# Shaping a minibinder against an Agromyces monooxygenase

The target was an antibiotic biosynthesis monooxygenase from Agromyces.

Target sequence: MSAPIVFISHFRVKDLAAYERMAPEAVRRLQAEKPQTAAFLHYLDREESRLTIIHLFADADALDRHLEGAETRGEQAGQVMEREAWEIYGPASDQAQTTMRRQAESAGVPLTAHAEYIAGFVRLA

Starting minibinder: MNAANMSDEELDALVDELLEEAQRRNPAYKGFTKKDVSPGEAGLMAYLFYGDASPADVKAVSDYLARQ

Predicted structure:
């Protein structure tokens, strides 16, 4: 039984209207390109102009597949938002940990990691 | 896409094409002209609508609008 992995990214949104107009297409494209990304959920705080994106992965391999192309996706998101912080929960692969730490350092954002899964479940219907 | 090597005239035509595509995909863009689209939004259009847009292509599109 593999432990699920949760990745949470936090942004300050520079252009709310542009983000809102482009978000459906960004979500649709990621849904098509990343079939192993189990959840990709965008939550907006309009008053603070902050966006939180919550990702869910069944295992480390699913996260590894998601991370392919992530540096470019993050750079292009920079057109309308600034990266603020990342959180990762669960046992990411060694390669994923290395990649995420490097990208967080390059972006100047803190990365908080909690590798040990104890227990839980996901149910949406 | 090879926007990084386009003239300003070619980039202007590309931005027209991007806006038309945005309008086909999303009713929120109905009535928009190029003046309604920020440099960053145009860059994202290029990235999201074209699977082969490089970071340099995206920058070329956004820089074009920024200098307008």
């Amino acid at each position: 039984m593999s432990a699920p992995i949760v990745f949470i990214s936090h942004f300050r949104v520079k252009d709310l209207a542009a983000y809102e107009r482009m978000a459906p297409e960004a979500v649709r494209r990621l849904q098509a390109e990343k079939p192993q990304t189990a959840a990709f959920l965008h939550y907006l705080d309009r008053e603070e102009s902050r966006l939180t994106i919550i990702h869910l992965f069944a295992d480390a391999d699913a996260l590894d597949r998601h991370l392919e192309g992530a540096e470019t996706r993050g750079e292009q998101a920079g057109q309308v938002m600034e990266r603020e912080a990342w959180e990762i929960y669960g046992p990411a692969s060694d390669q994923a940990q290395t990649t995420m730490r490097r990208q967080a350092e390059s972006a100047g954002v803190p990365l908080t990691a909690h590798a040990e899964y104890i227990a839980g479940f996901v149910r949406l219907a | 896409m090879n926007a990084a090597n386009m003239s300003d005239e070619e980039l202007d035509a590309l931005v027209d094409e991007l806006l038309e595509e945005a309008q086909r995909r999303n009713p929120a863009y109905k009535g928009f002209t190029k003046k309604d689209v920020s440099p960053g939004e145009a860059g994202l259009m290029a990235y999201l609508f074209y699977g082969d847009a490089s970071p340099a292509d995206v920058k070329a599109v956004s820089d074009y609008l920024a200098r307008q």

Every structure and outcome here is a computed prediction, with no affinity measurement behind it.

## Around the target's Arg29

Consider G51D, which left predicted binding about where it was. Gly51, in a binder loop, only grazed the target's Arg29, and the aspartate did the same. Opposite charges can attract, but no salt bridge formed. Although the backbone of binder Leu48 gained a hydrogen bond to Arg29, the starting design remained the running best.

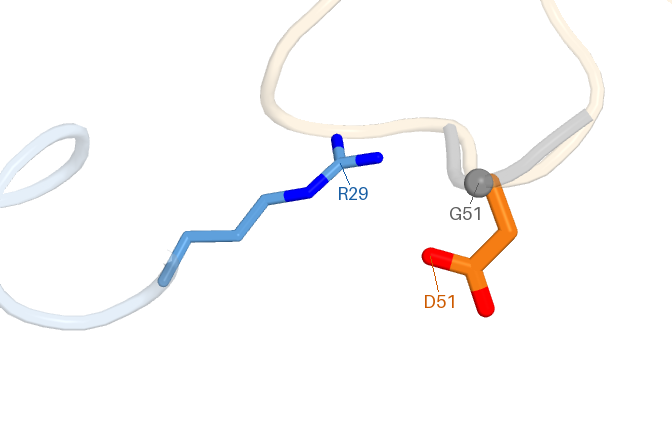
G51D beside target Arg29, with the old side chain in gray, the new one in orange and the target's residues in blue. In every panel, a dashed line is a polar contact in that particular model; the text counts only contacts that most of the models share.

With Y47R introduced, the predicted affinity fell. Tyr47, on the binder's second helix, had packed against target Arg29, Thr72, Arg73 and Gln76. Arginine kept the backbone hydrogen bond to Arg29 and added a hydrogen bond to Gln76, but packed only on Gln76. It also brought a positive charge close to Arg29. Lost packing and repulsion probably outweighed the gains, which again included the Leu48 backbone bond, and the tyrosine stayed.

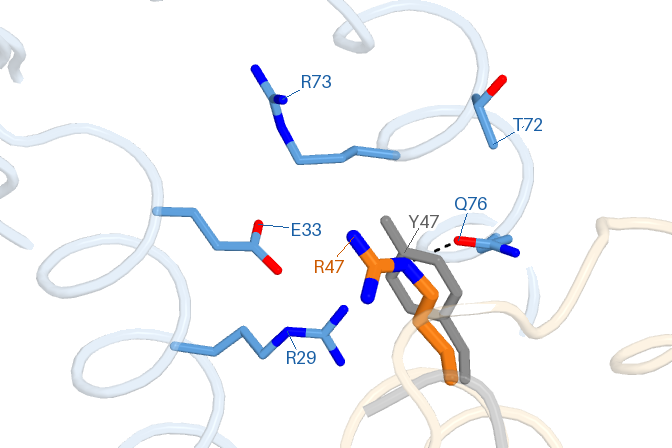
Y47R with target Arg29, Glu33, Thr72, Arg73 and Gln76.

## The loop facing the target's Arg21

Relative to the running best, N26D together with F32L made the predicted interaction weaker. In the binder loop after the first helix, Asn26 had hydrogen-bonded to the backbone of target Arg21, while Phe32 packed against that residue. Aspartate lacks asparagine's hydrogen-bond donor, and leucine lacks a flat aromatic face. The variant could not be placed reliably on the target, and either mutation might have been responsible. Neither was kept.

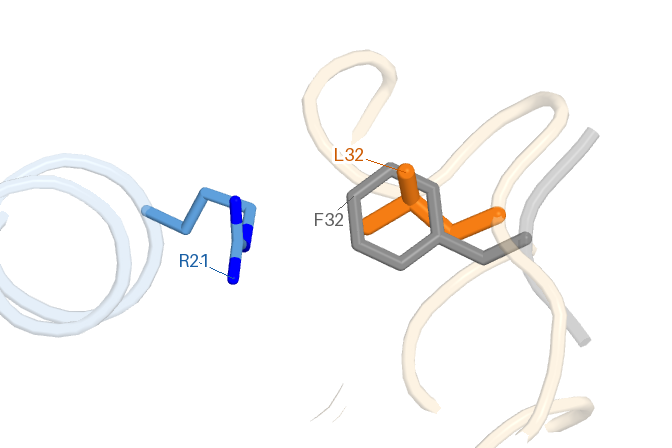
F32L next to target Arg21.

With Y29E, the binder ranked far below the running best in predicted binding. Tyr29, in the same binder loop, had rested against target Arg21 and Met22. A glutamate might seem a natural partner for arginine, but the variant had no dependable binding mode. Arginine also offers a hydrocarbon stem and a flat tip to lie against, and the ring probably suited those surfaces and the neighboring methionine much better.

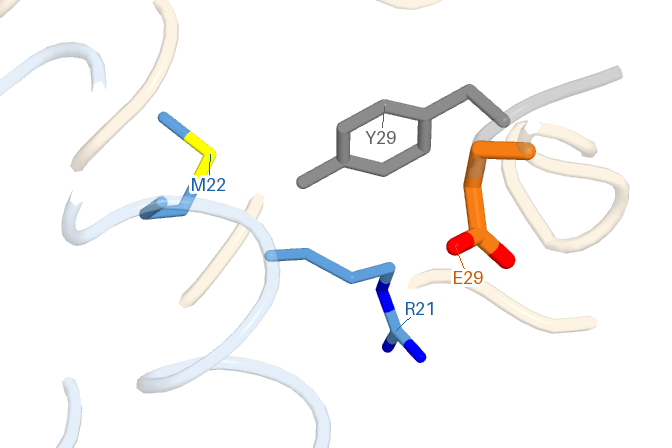
Y29E laid onto the earlier design's pose, with target Arg21 and Met22.

With F32E and V58L together, modelled binding weakened sharply. Binder Phe32 had packed on target Arg21, and Val58, on the binder's third helix, on target Gln76. One mutation traded a ring for a charge, and the other enlarged a side chain already in contact. The resulting pose was too uncertain to read, so the loss could not be pinned on either, and both were dropped.

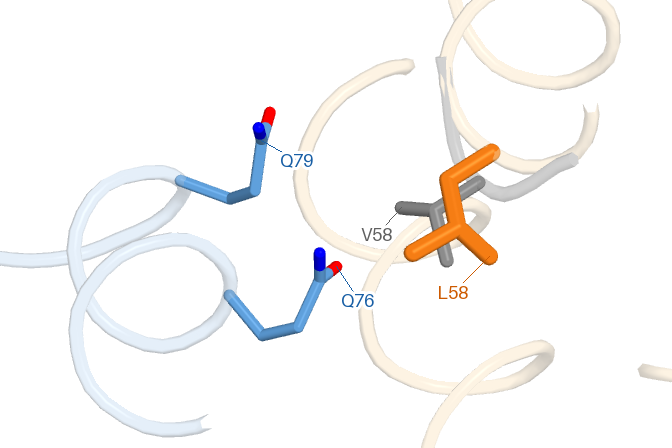
V58L near target Gln76 and Gln79.

The prediction for Y29N was a large setback. Asparagine replaced the binder ring lying on target Arg21 and Met22 with a short, neutral amide, and once more no trustworthy pose emerged. Since charged and uncharged replacements fared alike, the likelier explanation was the missing ring and its packing. Tyr29 stayed.

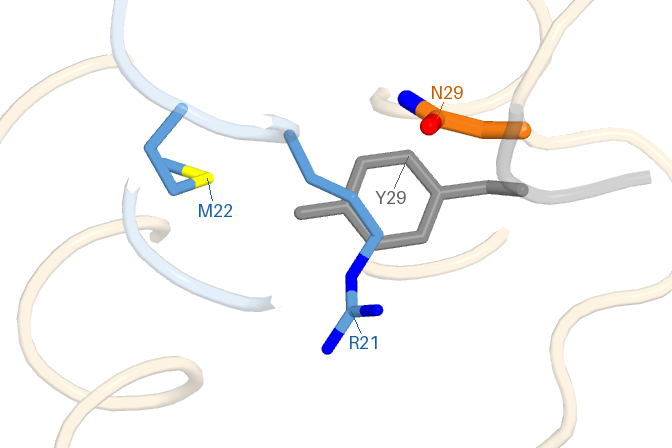
Y29N with target Arg21 and Met22.

## The edge along the target's Gln76 and Gln79

Now consider P39L, which worsened predicted binding. Pro39, at the start of the binder's second helix, only brushed target Gln79, and leucine made no consistent contact with the target. So small a change in contacts hardly explained the result. Proline often sits well at the start of a helix, and its role here may have been structural. It was retained.

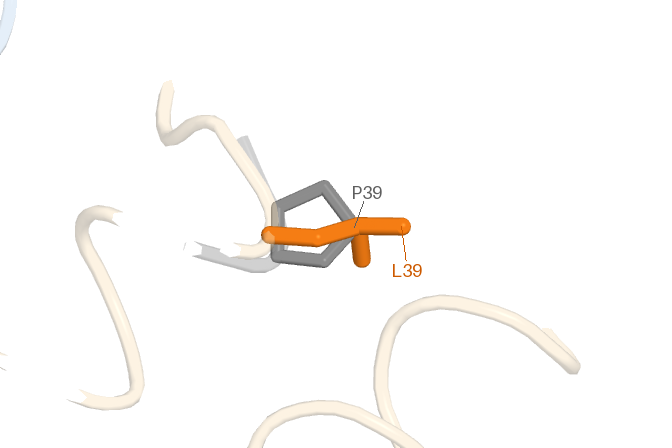
P39L, with no target residue close enough to be drawn.

With P55N introduced, the computed affinity held steady. Pro55, on the binder's third helix, had only just reached target Gln76, whereas asparagine hydrogen-bonded to both Glu75 and Gln76. Such bonds often buy little on an exposed surface, where they replace bonds to water. The starting design was still the running best.

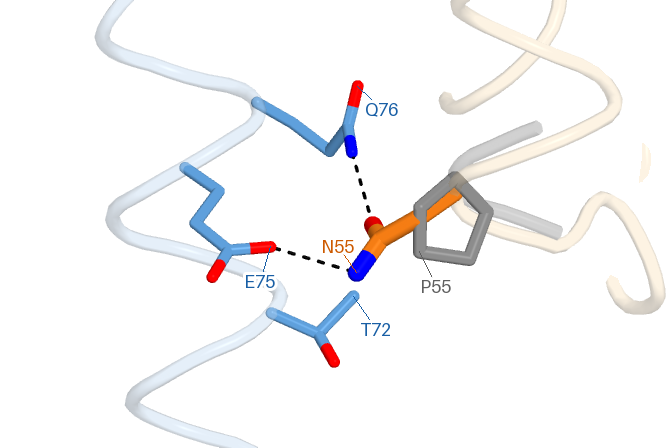
P55N facing target Thr72, Glu75 and Gln76.

## The Arg21 patch and the rim of the interface

Relative to the running best, A28I made the predicted interaction stronger. Ala28, in the binder loop, already packed on target Arg21, and isoleucine kept the same partner. The larger, branched side chain plausibly covered more of the arginine's nonpolar stem. This variant became the running best, and Ile28 was carried forward.

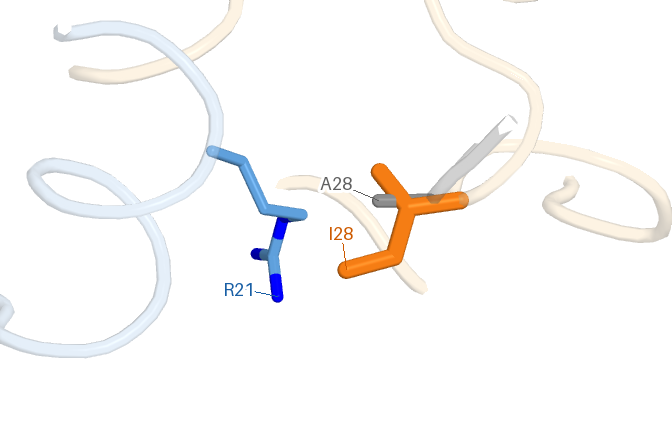
A28I against target Arg21.

With Y29W and G51F, predicted binding placed the variant well below the running best. Tryptophan still packed on target Arg21 and Met22, as binder Tyr29 had. Phenylalanine turned the glancing contact of binder Gly51 with target Arg29 into packing, and binder Tyr47 gained packing there too. These contacts did not account for the large loss. Either bulky ring might have strained its loop, and neither was adopted.

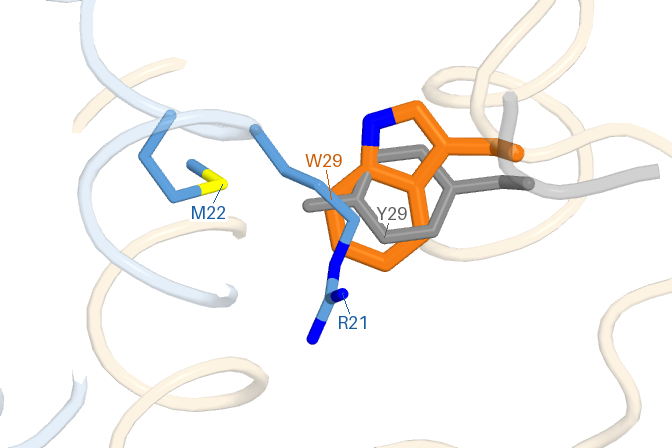
Y29W with target Arg21 and Met22.

With F32W, modelled binding weakened. The tryptophan packed on target Arg21 just as binder Phe32 had, but its surroundings changed. Binder Tyr29 lost its packing on target Met22, and binder Ser38 lost a hydrogen bond to target Asp15. The larger ring may have nudged the loop out of position, so Phe32 stayed.

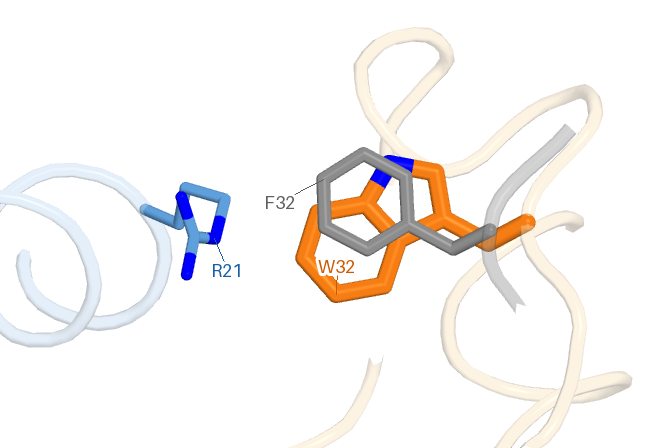
F32W beside target Arg21.

For E41I combined with G51Q, the prediction was a major setback. Glu41, on the binder's second helix, had packed on target Ala18 and formed a salt bridge with Arg21, while binder Gly51 merely skimmed target Arg29. The variant had no reliable pose. Isoleucine cannot make that salt bridge, which made it a plausible suspect, but neither mutation was tested alone. Both were discarded.

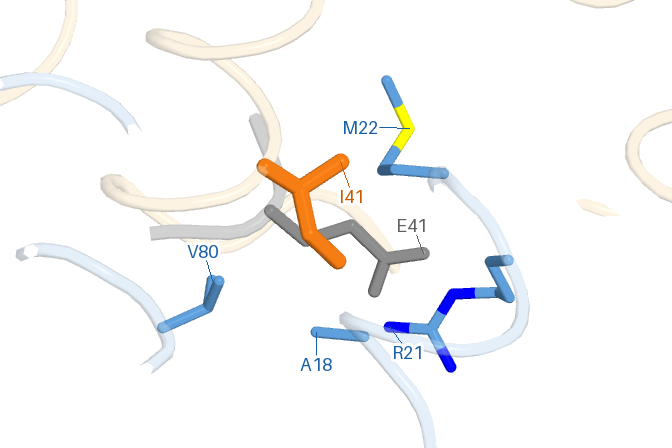
E41I among target Ala18, Arg21, Met22 and Val80.

Consider next G51D paired with S62V, which improved predicted binding. Binder position 51 only grazed target Arg29, before and after, and position 62, on the third helix, likewise stayed at the fringe of target Gln79. The contacts therefore offered no explanation. G51D had been neutral by itself, but that was before A28I, and S62V was never tried alone, so the credit belonged to the pair. Both joined Ile28 in the new running best.

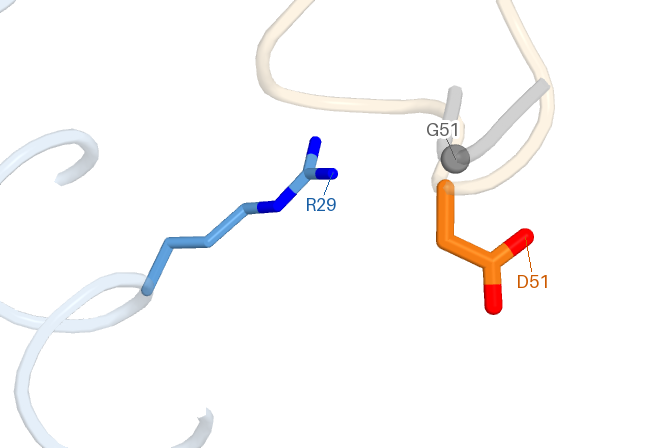
G51D near target Arg29.

## The binder's second helix

With M45V introduced, the predicted affinity fell steeply. Binder Met45 had packed against target Met22, a pairing of flexible, nonpolar side chains. With valine, the binder could no longer be positioned with any certainty. Valine is also nonpolar, but it is shorter and less comfortable in a helix, so it may have lacked the reach or disturbed the backbone. Met45 was kept.

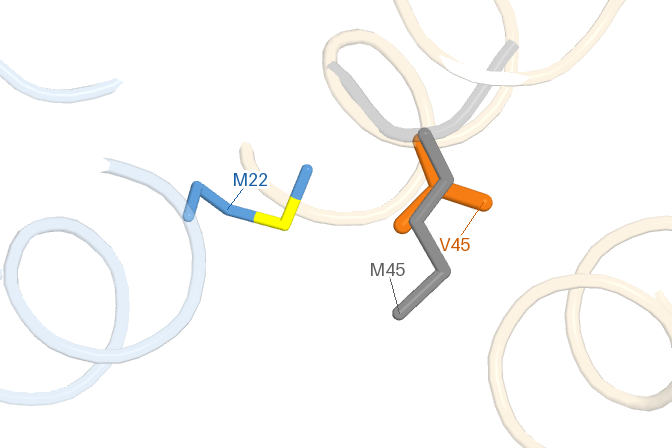
M45V opposite target Met22.

Relative to the running best, A42I made the modelled interaction neither stronger nor weaker. Neither alanine nor isoleucine at this binder position kept up any contact with the target. The added hydrophobic bulk apparently had no target surface to cover, and the mutation was not taken up.

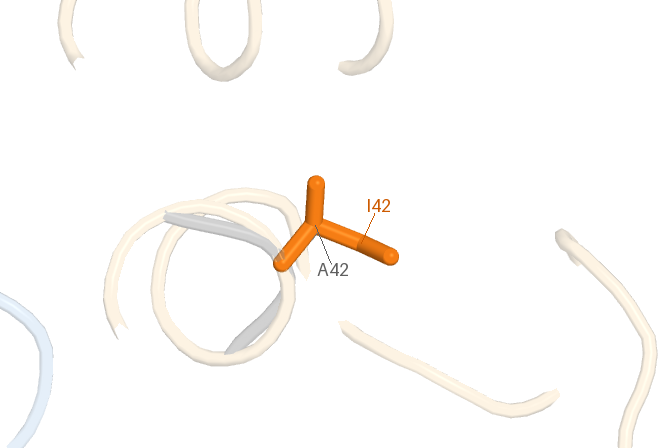
A42I, with no target residue near enough to appear.

With Y47Q, the binder was predicted to rank far beneath the running best. At this stage binder Tyr47 packed on target Thr72 and Gln76. Glutamine preserved the backbone hydrogen bond to target Arg29, packed on Gln76 and hydrogen-bonded to it, but lost Thr72. This echoed Y47R without the positive charge, suggesting that the ring's broad packing was worth more than a new polar bond. Tyr47 remained.

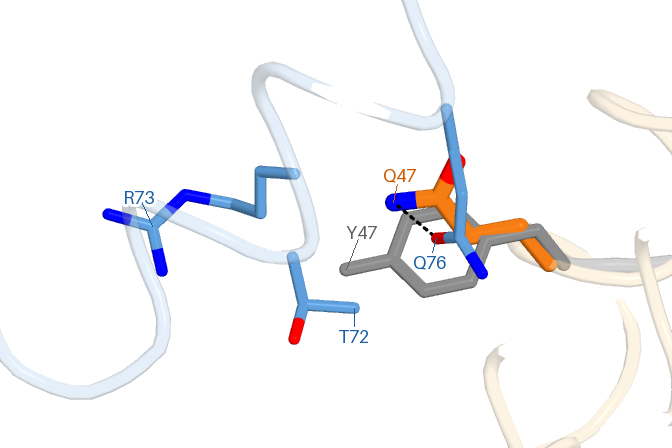
Y47Q with target Thr72, Arg73 and Gln76.

With L48R, computed binding weakened drastically. Binder Leu48 had nestled against target Met22, Glu25 and Ala26, with its backbone hydrogen-bonded to Arg29. The arginine variant gave no credible pose. Despite the nearby Glu25, a long, charged side chain was probably a poor fit for a spot lined by methionine and alanine. The leucine stayed.

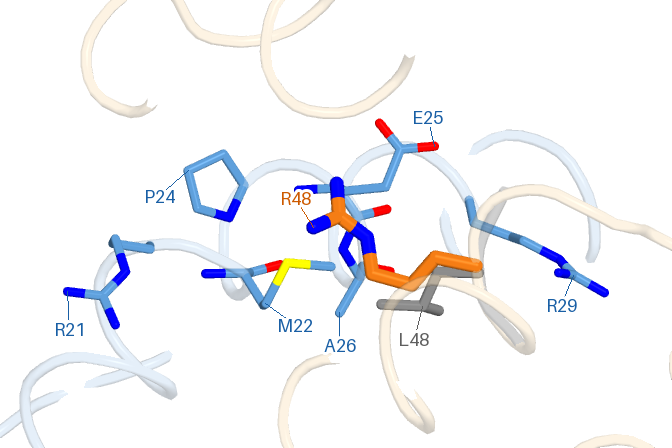
L48R laid onto the earlier design's pose, with target Met22, Glu25, Ala26 and Arg29 among the residues drawn.

The prediction for G40M was an improvement. Binder Gly40 had scarcely reached target Gln79, whereas methionine packed against target Val13, Asp15, Tyr19 and Val80. Its neighbors adjusted as well: binder Leu44 exchanged packing on target Gln79 for Tyr19, and binder Tyr47 exchanged target Thr72 for Ala77. Binder Glu41 came close to the like charge of target Asp15. Filling a largely nonpolar patch probably outweighed that repulsion, and methionine also suits a helix better than glycine does. This variant became the running best.

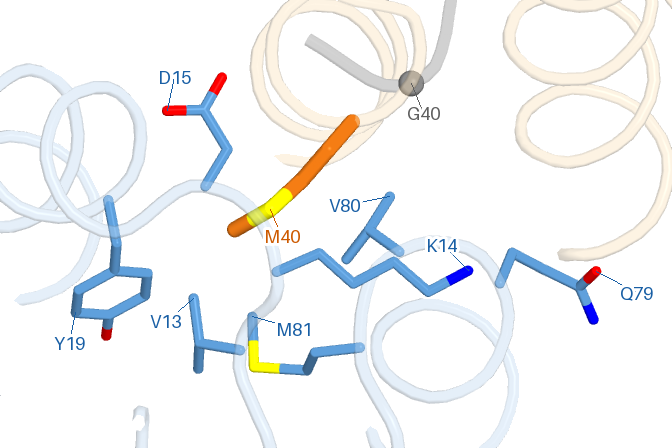
G40M with surrounding target residues, including Val13, Asp15, Tyr19 and Val80.

Consider F49W, which worsened predicted binding. Like binder Phe49, tryptophan packed on target Met22 and Glu25, and it added a hydrogen bond to Glu25. However, binder Arg25 lost its packing on that glutamate, and binder Leu44 lost target Tyr19. Binder Asp51 came near the like charge of target Glu33, although the repulsive pairing of binder Glu41 with target Asp15 disappeared. The bigger ring seemed to have shifted the overall fit, and it was not kept.

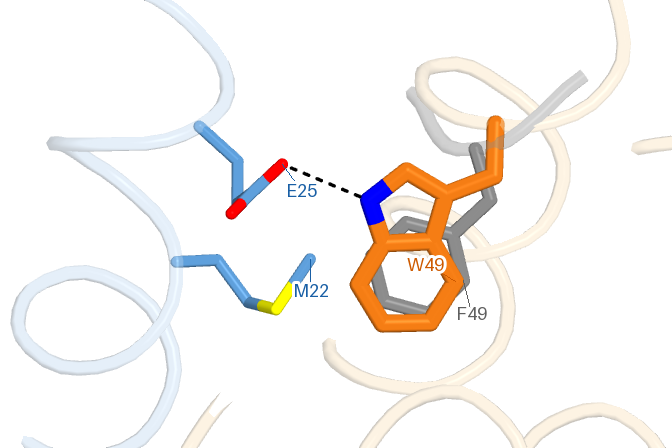
F49W against target Met22 and Glu25.

## What this target wants

The best design overall carried A28I, G40M, G51D and S62V. Its predicted binding was far better than that of the starting design, and its interface was modelled with confidence.

Final sequence: MNAANMSDEELDALVDELLEEAQRRNPIYKGFTKKDVSPMEAGLMAYLFYDDASPADVKAVVDYLARQ

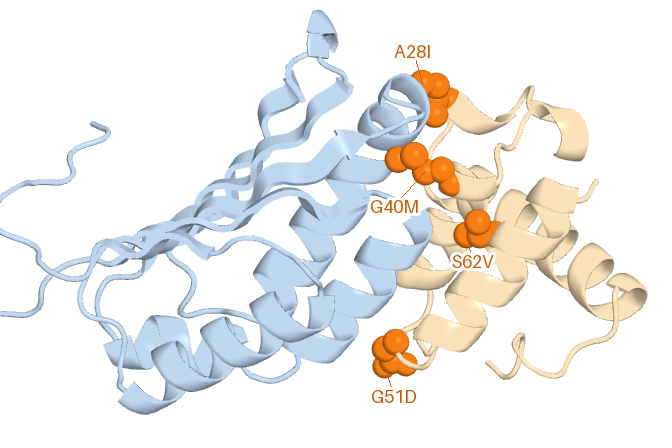
The whole final complex, with the target in pale blue, the binder in pale orange and the side chains that differ from the start as orange spheres.

The predictions favored a nonpolar surface around the target's Met22, supplied by Leu44, Met45, Leu48 and Phe49 on the binder's second helix. Methionine at binder position 40 extended that surface to target Val13, Tyr19 and Val80. Binder position 47 did best with tyrosine, which lay on target Gln76 and Ala77 while the nearby binder backbone hydrogen-bonded to target Arg29.

At the target's Arg21, the predictions favored close packing from the binder loop, with isoleucine at 28, tyrosine at 29 and phenylalanine at 32. The best design also kept salt bridges from binder Glu41 to target Arg21 and from binder Arg25 to target Glu25, although neither was tested in isolation. Binder Pro39 was worth retaining, and Asp51 and Val62 helped as a pair for reasons the contacts left open.

The predictions argued against polar or charged replacements for binder Tyr29, Tyr47 and Leu48, against shortening Met45 to valine, and against enlarging Phe32 or Phe49 to tryptophan. New side-chain hydrogen bonds did not improve predicted binding, nor did bulk that never reached the target. What the predictions most clearly favored was keeping the existing packing and adding nonpolar side chains where a small residue, such as binder Ala28 or Gly40, had left target surface within reach.